# Side-chain edits in a minibinder against an actinomycete DUF3263 domain-containing protein

The binder covers a largely helical surface of a DUF3263 domain-containing protein from Actinomycetes, where nonpolar side chains mix with polar and charged ones. The 83-residue binder meets it with its first and third helices. All structures and binding effects described here, however believable, come from computation and not from measurement.

Target sequence: MSAQTATFRGMGTMGVLGVRDHMMLQLEDTWWKYARAKETVVRERFAMSPTRYYQAVNVLIDRPEALAAYPLLVRRLRRLRDERRRQRAAAR

Starting binder: MKEEIKRRAKRQAKIAENFVKELESSGSKYAKEARSQLKEIEKLLEKILAADDDDDEDDVEKLLDKTTAKLIKVFELVEEAEQ

Co-folded model of the target and the binder:
Amino acid sequence: MSAQTATFRGMGTMGVLGVRDHMMLQLEDTWWKYARAKETVVRERFAMSPTRYYQAVNVLIDRPEALAAYPLLVRRLRRLRDERRRQRAAAR
Amino acid sequence: MKEEIKRRAKRQAKIAENFVKELESSGSKYAKEARSQLKEIEKLLEKILAADDDDDEDDVEKLLDKTTAKLIKVFELVEEAEQ
């Protein structure tokens, strides 16, 4: 058996985004175009609480593969995350 | 603006192609339908890349939205194949 069998599990590996990773990034890139609440889609598609979903997205956007596939989205999401972290640190 | 739409369309087509090729190499029963979706993505990409200054940016964005919908269908076929 080759490593190629593992690429269909939907989980991202080092250097390759899985389909679930792509679906998360597509949702972040397009959710504002739909009438449905983002959190409803998150529960239905990913079976995650909002907290767990946002944590997964924060990890995902640090991967170089995510930047290569979704460069403007990932740069924007990283910037927003870093701004929120600075604001929380300054308020302490 | 239209240049960013073209770049996104090219990336989406490449992502779709990679997954379709994986389905085909694995002998998945979903490979034929996934290839059909990719062919539609490639037709949409040709239209997007052909857009010029005279074309309405909103019309080109709608073509990209159609490309995205077909890419998501490819992802769903991959998820079915992984069951």

Edited positions belong to the binder. Each mutant is compared with the parent sequence, the best design up to that point.

## 1. Position 76

The edit is E to W at position 76 in helix 3, where the glutamate forms a salt bridge with target R45. The mutant is expected to be a much weaker binder and is dropped. It has no reliable modelled pose, perhaps because R45 loses its acidic partner.

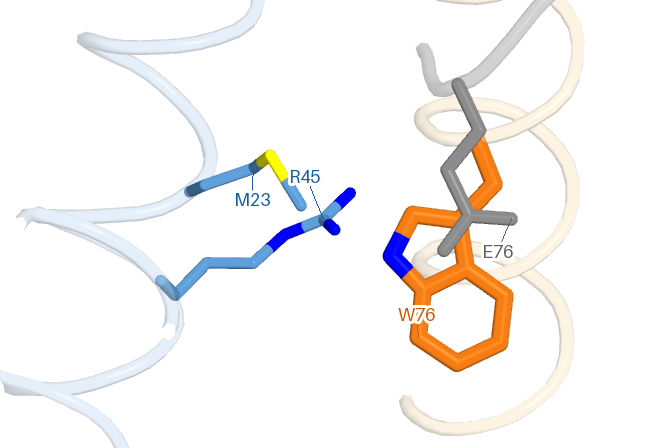
E to W at position 76 near target M23 and R45, with the old side chain in gray, the new one in orange and target residues in blue. Only one of the repeated predictions is pictured each time, with dashes for its possible hydrogen bonds; the discussion ignores those that don't recur across predictions.

## 2. Positions 72 and 75

Helix 3 receives I to W at position 72 and F to W at position 75. The isoleucine grazes target M23, and the phenylalanine rests against target V19, H22 and M23. The pair is predicted to impair binding severely. No dependable complex emerges. Two indoles a turn apart may crowd the interface, though neither can be blamed individually.

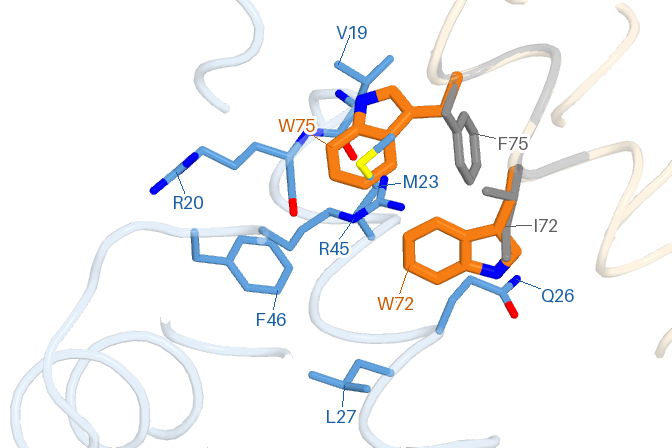
I to W at position 72 and F to W at position 75, laid onto the parent's pose near target V19, M23, Q26 and L27.

## 3. Position 82

Near the end of helix 3, E to K at position 82 replaces a glutamate that brushes target R9, G10 and V19. A large predicted loss follows. The binder's placement becomes uncertain, possibly because lysine brings positive charge close to R9.

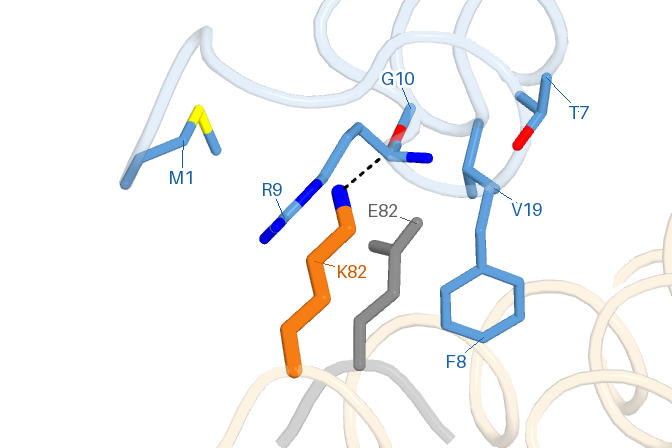
E to K at position 82, with target R9, G10 and V19.

## 4. Positions 76 and 79

This mutant combines E to W at position 76 with E to D at position 79. Binder E76 pairs with target R45, while E79 lies against target V19 and M23. The combination is a better predicted binder and becomes the parent sequence.

W76 lies along target R45, and D79 forms salt bridges with target R20 and R45 while touching M23. Since W76 alone fares badly, the aspartate makes the difference in this background. Its shorter side chain probably places a carboxylate where both arginines can reach it, freeing position 76 for packing.

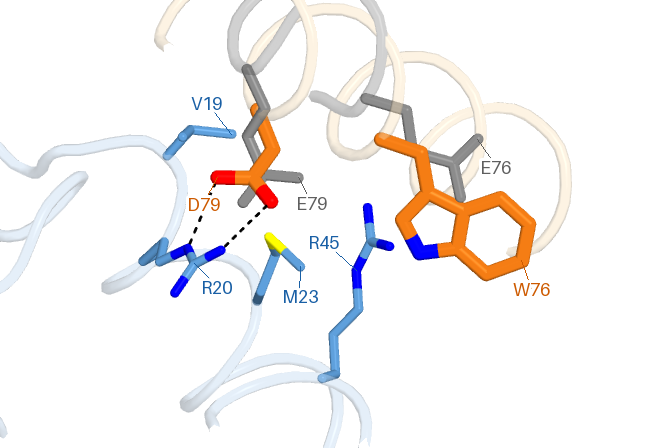
E to W at position 76 and E to D at position 79, with target R20, M23 and R45.

## 5. Positions 79 and 82

The edits are D to E at position 79 and E to K at position 82. The aspartate bridges target R20 and R45, and the backbone of E82 hydrogen-bonds to target R9. Together they are predicted to impair binding greatly, so the parent stays. No trustworthy pose is found. Either edit could be responsible, although K82 has already fared poorly alone.

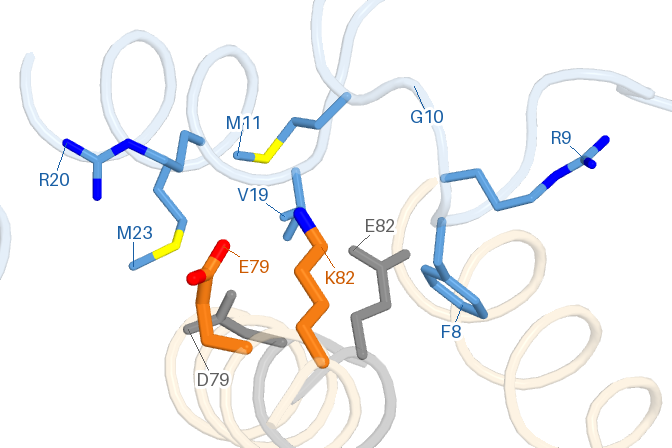
D to E at position 79 and E to K at position 82, with target R9, G10, V19 and R20.

## 6. Position 75

F to M at position 75 replaces a ring seated against target V19, H22, M23 and Q26. This mutant is a poorer predicted binder. Methionine reaches the same residues, and binder W76 gains contact with target M23, so the contacts alone do not explain the result. A rigid, flat ring may fill this space better than a flexible chain.

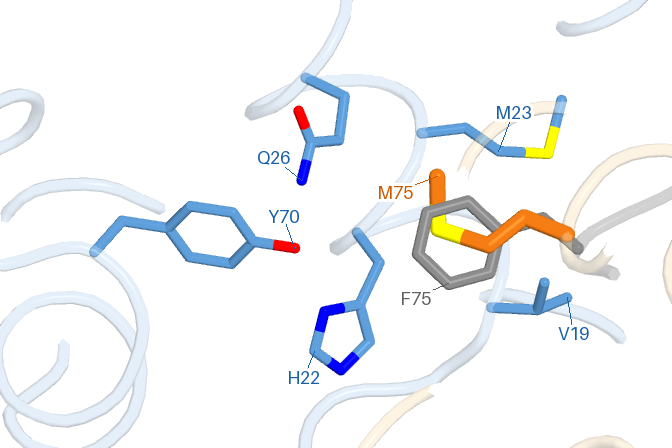
F to M at position 75, with target V19, H22, M23 and Q26.

## 7. Positions 12 and 68

Q to H at position 12 in helix 1 accompanies T to N at position 68 in helix 3. Both original residues lightly touch target Q26, and the threonine also skims target T30 and Y34. The outcome is a predicted loss. H12 hydrogen-bonds to the backbone of target A69 and leans on target Y70, while N68 retains only a faint contact with Q26. Asparagine's low helix propensity might offset the new contacts, but the two effects cannot be separated.

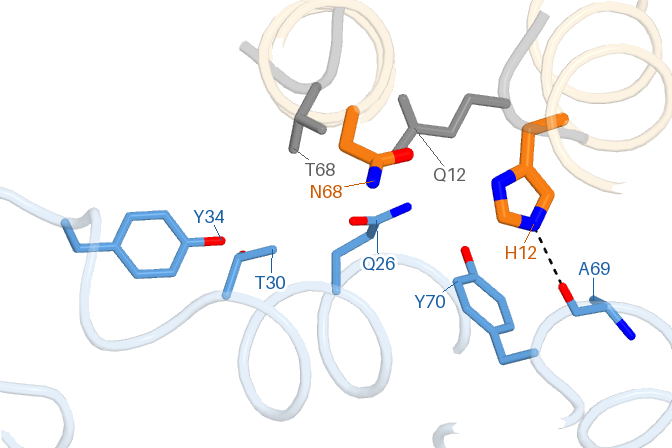
Q to H at position 12 and T to N at position 68, with target Q26, T30, A69 and Y70.

## 8. Position 72

The sole edit is I to W at position 72, where isoleucine only just reaches target Q26. The mutant is expected to be a stronger binder and is carried forward.

W72 spreads across target M23, Q26, L27 and W32, and binder W76 adds contacts with target M23 and V41. The indole appears to cover a largely nonpolar patch that isoleucine leaves open. The loss in mutant 2 may therefore reflect W75, the pairing or the earlier background.

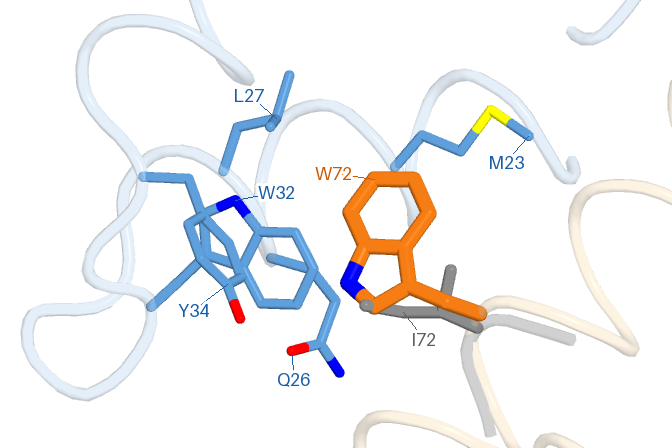
I to W at position 72, with target M23, Q26, L27 and W32.

## 9. Position 78

V to Q at position 78 alters a helix 3 residue that rests on target V19. Predicted binding is essentially unchanged, and valine is retained. Glutamine makes the same contact, suggesting that this site tolerates a polar group.

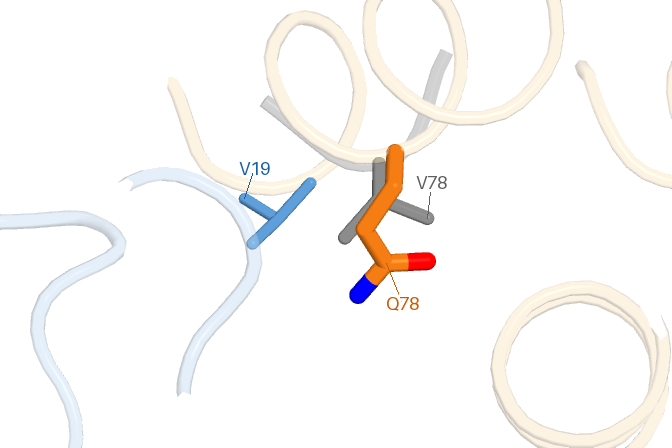
V to Q at position 78, beside target V19.

## 10. Positions 8 and 12

Helix 1 takes R to L at position 8 and Q to V at position 12. The arginine forms a salt bridge with target D29, and the glutamine skims target Q26. The result is a far poorer predicted binder. L8 finds no stable partner, V12 grazes target Q26 and Y70, and binder W72 trades target Q26 for V41. Removing polar groups from this region may be costly, though neither edit is isolated.

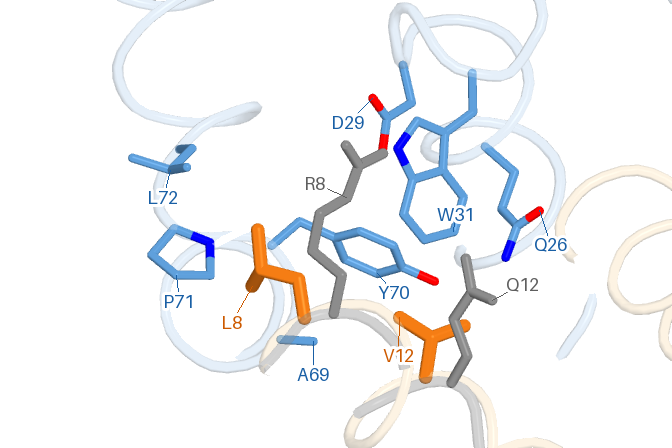
R to L at position 8 and Q to V at position 12, with target Q26, D29 and Y70.

## 11. Positions 19 and 82

F to N at position 19 is paired with E to W at position 82. The phenylalanine, in helix 1, covers target G18, V19 and H22, and the glutamate hydrogen-bonds to the backbone of target G10. The predicted loss is large, with no reliable docking arrangement. Lost aromatic packing, a lost hydrogen bond or both could account for it.

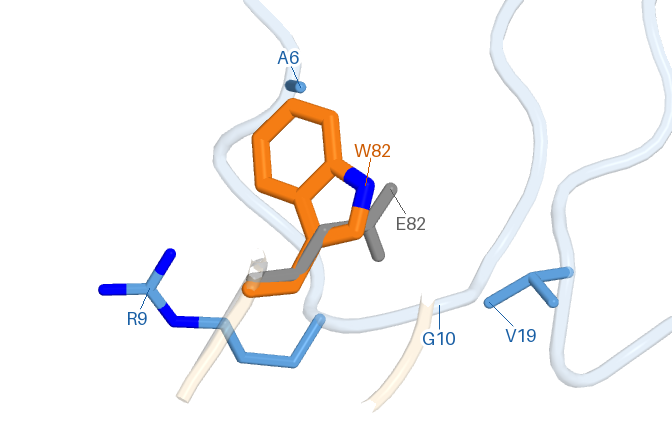
E to W at position 82, laid onto the parent's pose near target R9, G10 and V19.

## 12. Positions 11 and 79

Here the edits are R to E at position 11 and D to G at position 79. The arginine hydrogen-bonds to the backbone of target A69 and lies on target P71, while the aspartate engages target R20, M23 and R45. A much weaker binder is expected, and its position on the target is unresolved. Both ends of the interface probably suffer: glutamate cannot donate arginine's hydrogen bond, and glycine offers no carboxylate and tends to destabilize helices.

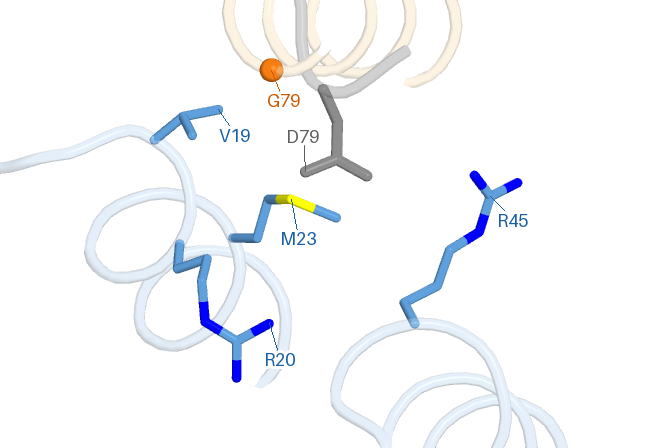
D to G at position 79, with target R20, M23 and R45.

## 13. Position 71

L to I at position 71 changes a helix 3 residue in marginal contact with target Q26. The edit is predicted to improve binding and joins the parent sequence.

I71 remains just as peripheral, but binder W72 now meets target V41, and binder E80 lies against target R45. The benefit is probably indirect, with the β-branched side chain subtly changing how helix 3 sits.

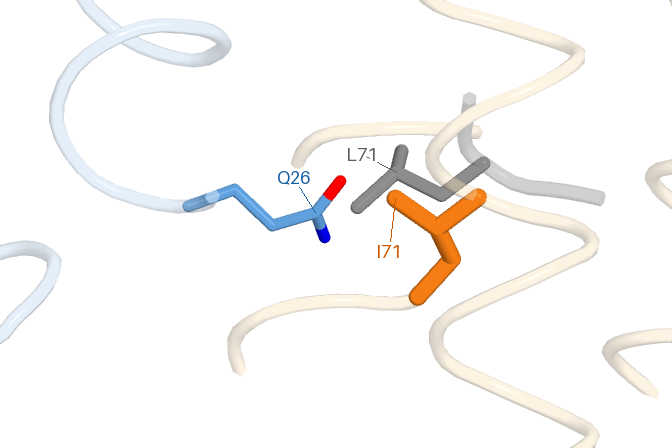
L to I at position 71, beside target Q26.

## 14. Positions 8 and 69

This mutant carries R to E at position 8 and A to W at position 69. In the current parent, the arginine merely brushes target L72, and the alanine grazes target Y34. The pair is a poorer predicted binder. W69 reaches target W31, binder Q12 hydrogen-bonds to target Q26, and binder T68 meets target T30. E8 contacts target L72 but sits near the like-charged D29, and that repulsion may outweigh the additions.

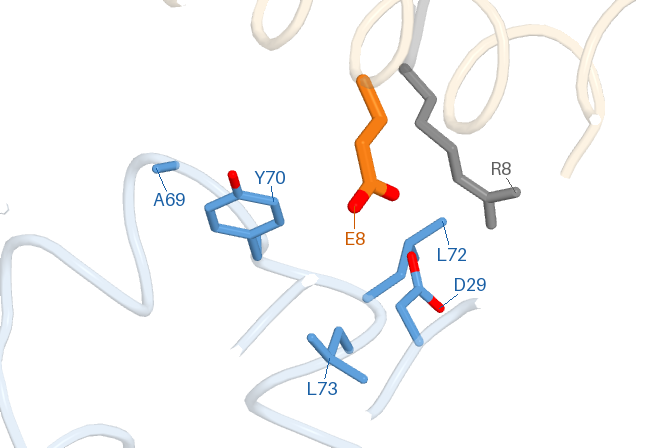
R to E at position 8, with target D29 and L72.

## 15. Position 80

E to K at position 80 reverses the charge of a helix 3 residue that lies against target R45 and forms a salt bridge with it. Binding is predicted to be heavily impaired. K80 has no lasting target contact, binder D79 loses its bridge to R45, and binder W76 leaves target M23. A bridge from binder E61 to target K33 appears, but repulsion near R45 probably unsettles more than it restores.

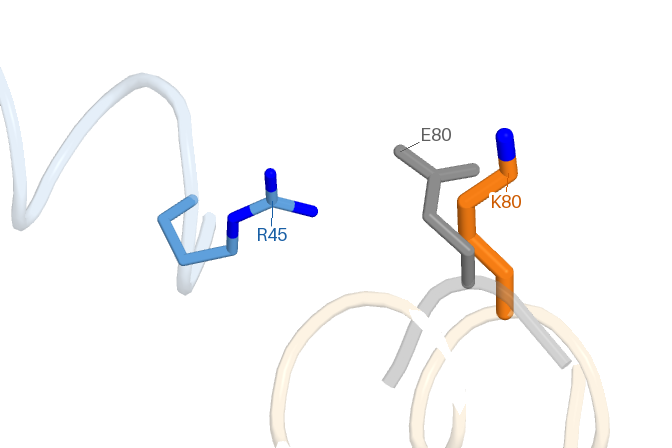
E to K at position 80, beside target R45.

## 16. Positions 8 and 79

R to H at position 8 comes with D to E at position 79. The arginine lightly touches target L72, and the aspartate contacts target M23 and bridges R20 and R45. This gives a large predicted loss. H8 grazes target D29, while E79 keeps both salt bridges but shifts from target M23 toward V19. These modest changes do not explain the size of the loss, nor show which edit causes it.

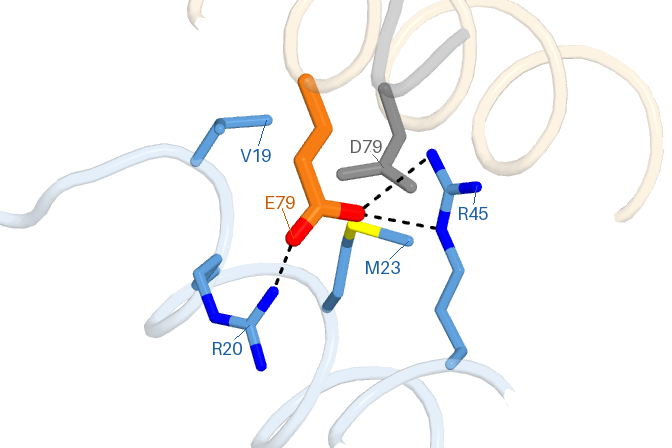
D to E at position 79, with target V19, R20, M23 and R45.

## 17. Position 78

V to F at position 78 enlarges the side chain resting on target V19. Predicted binding stays about the same, so valine remains. Like glutamine, phenylalanine contacts only V19, consistent with a permissive site at the interface edge.

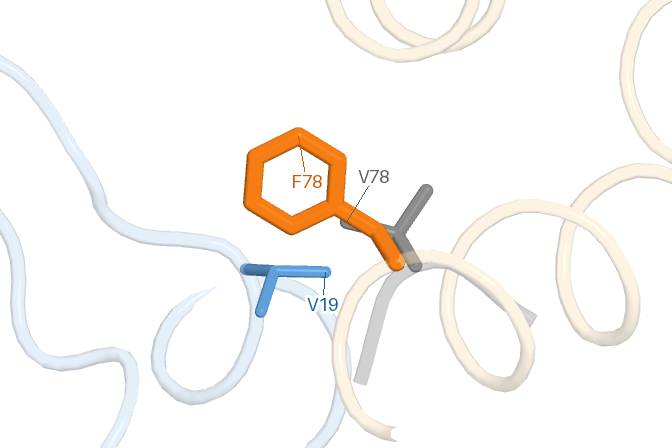
V to F at position 78, beside target V19.

## The final design and what this target favors

Mutant 13 is the best design overall, carrying L to I at position 71, I to W at position 72, E to W at position 76 and E to D at position 79. It is expected to be a much stronger binder than the starting sequence, and its interface is modelled with confidence.

Final binder: MKEEIKRRAKRQAKIAENFVKELESSGSKYAKEARSQLKEIEKLLEKILAADDDDDEDDVEKLLDKTTAKIWKVFWLVDEAEQ

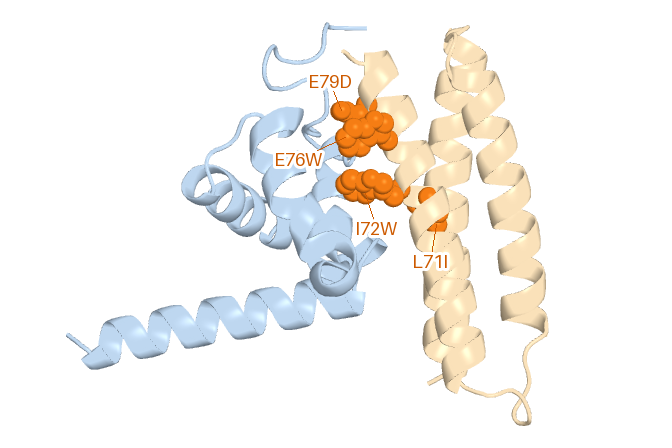
The final complex, with the target in pale blue, the binder in pale orange and side chains that differ from the start as orange spheres.

The predictions favor an aromatic face on helix 3. Binder W72 covers target M23, Q26, L27 and V41, F75 rests on target V19, H22, M23 and Q26, and W76 spans target M23, V41 and R45. Beside them, the target's arginines favor acids: binder D79 pairs with R20 and R45, and E80 with R45. W76 is favored only in the company of D79. Isoleucine is preferred to leucine at position 71, while position 78 accepts varied side chains.

On helix 1, the favored design keeps R11 and Q12 against target A69 to P71, and I15 and F19 near target H22, although none is tested alone. The predictions argue against lysine at position 80 or 82 and methionine at position 75. Less directly, because the evidence comes from paired edits, they also discourage replacing binder R8 or D79.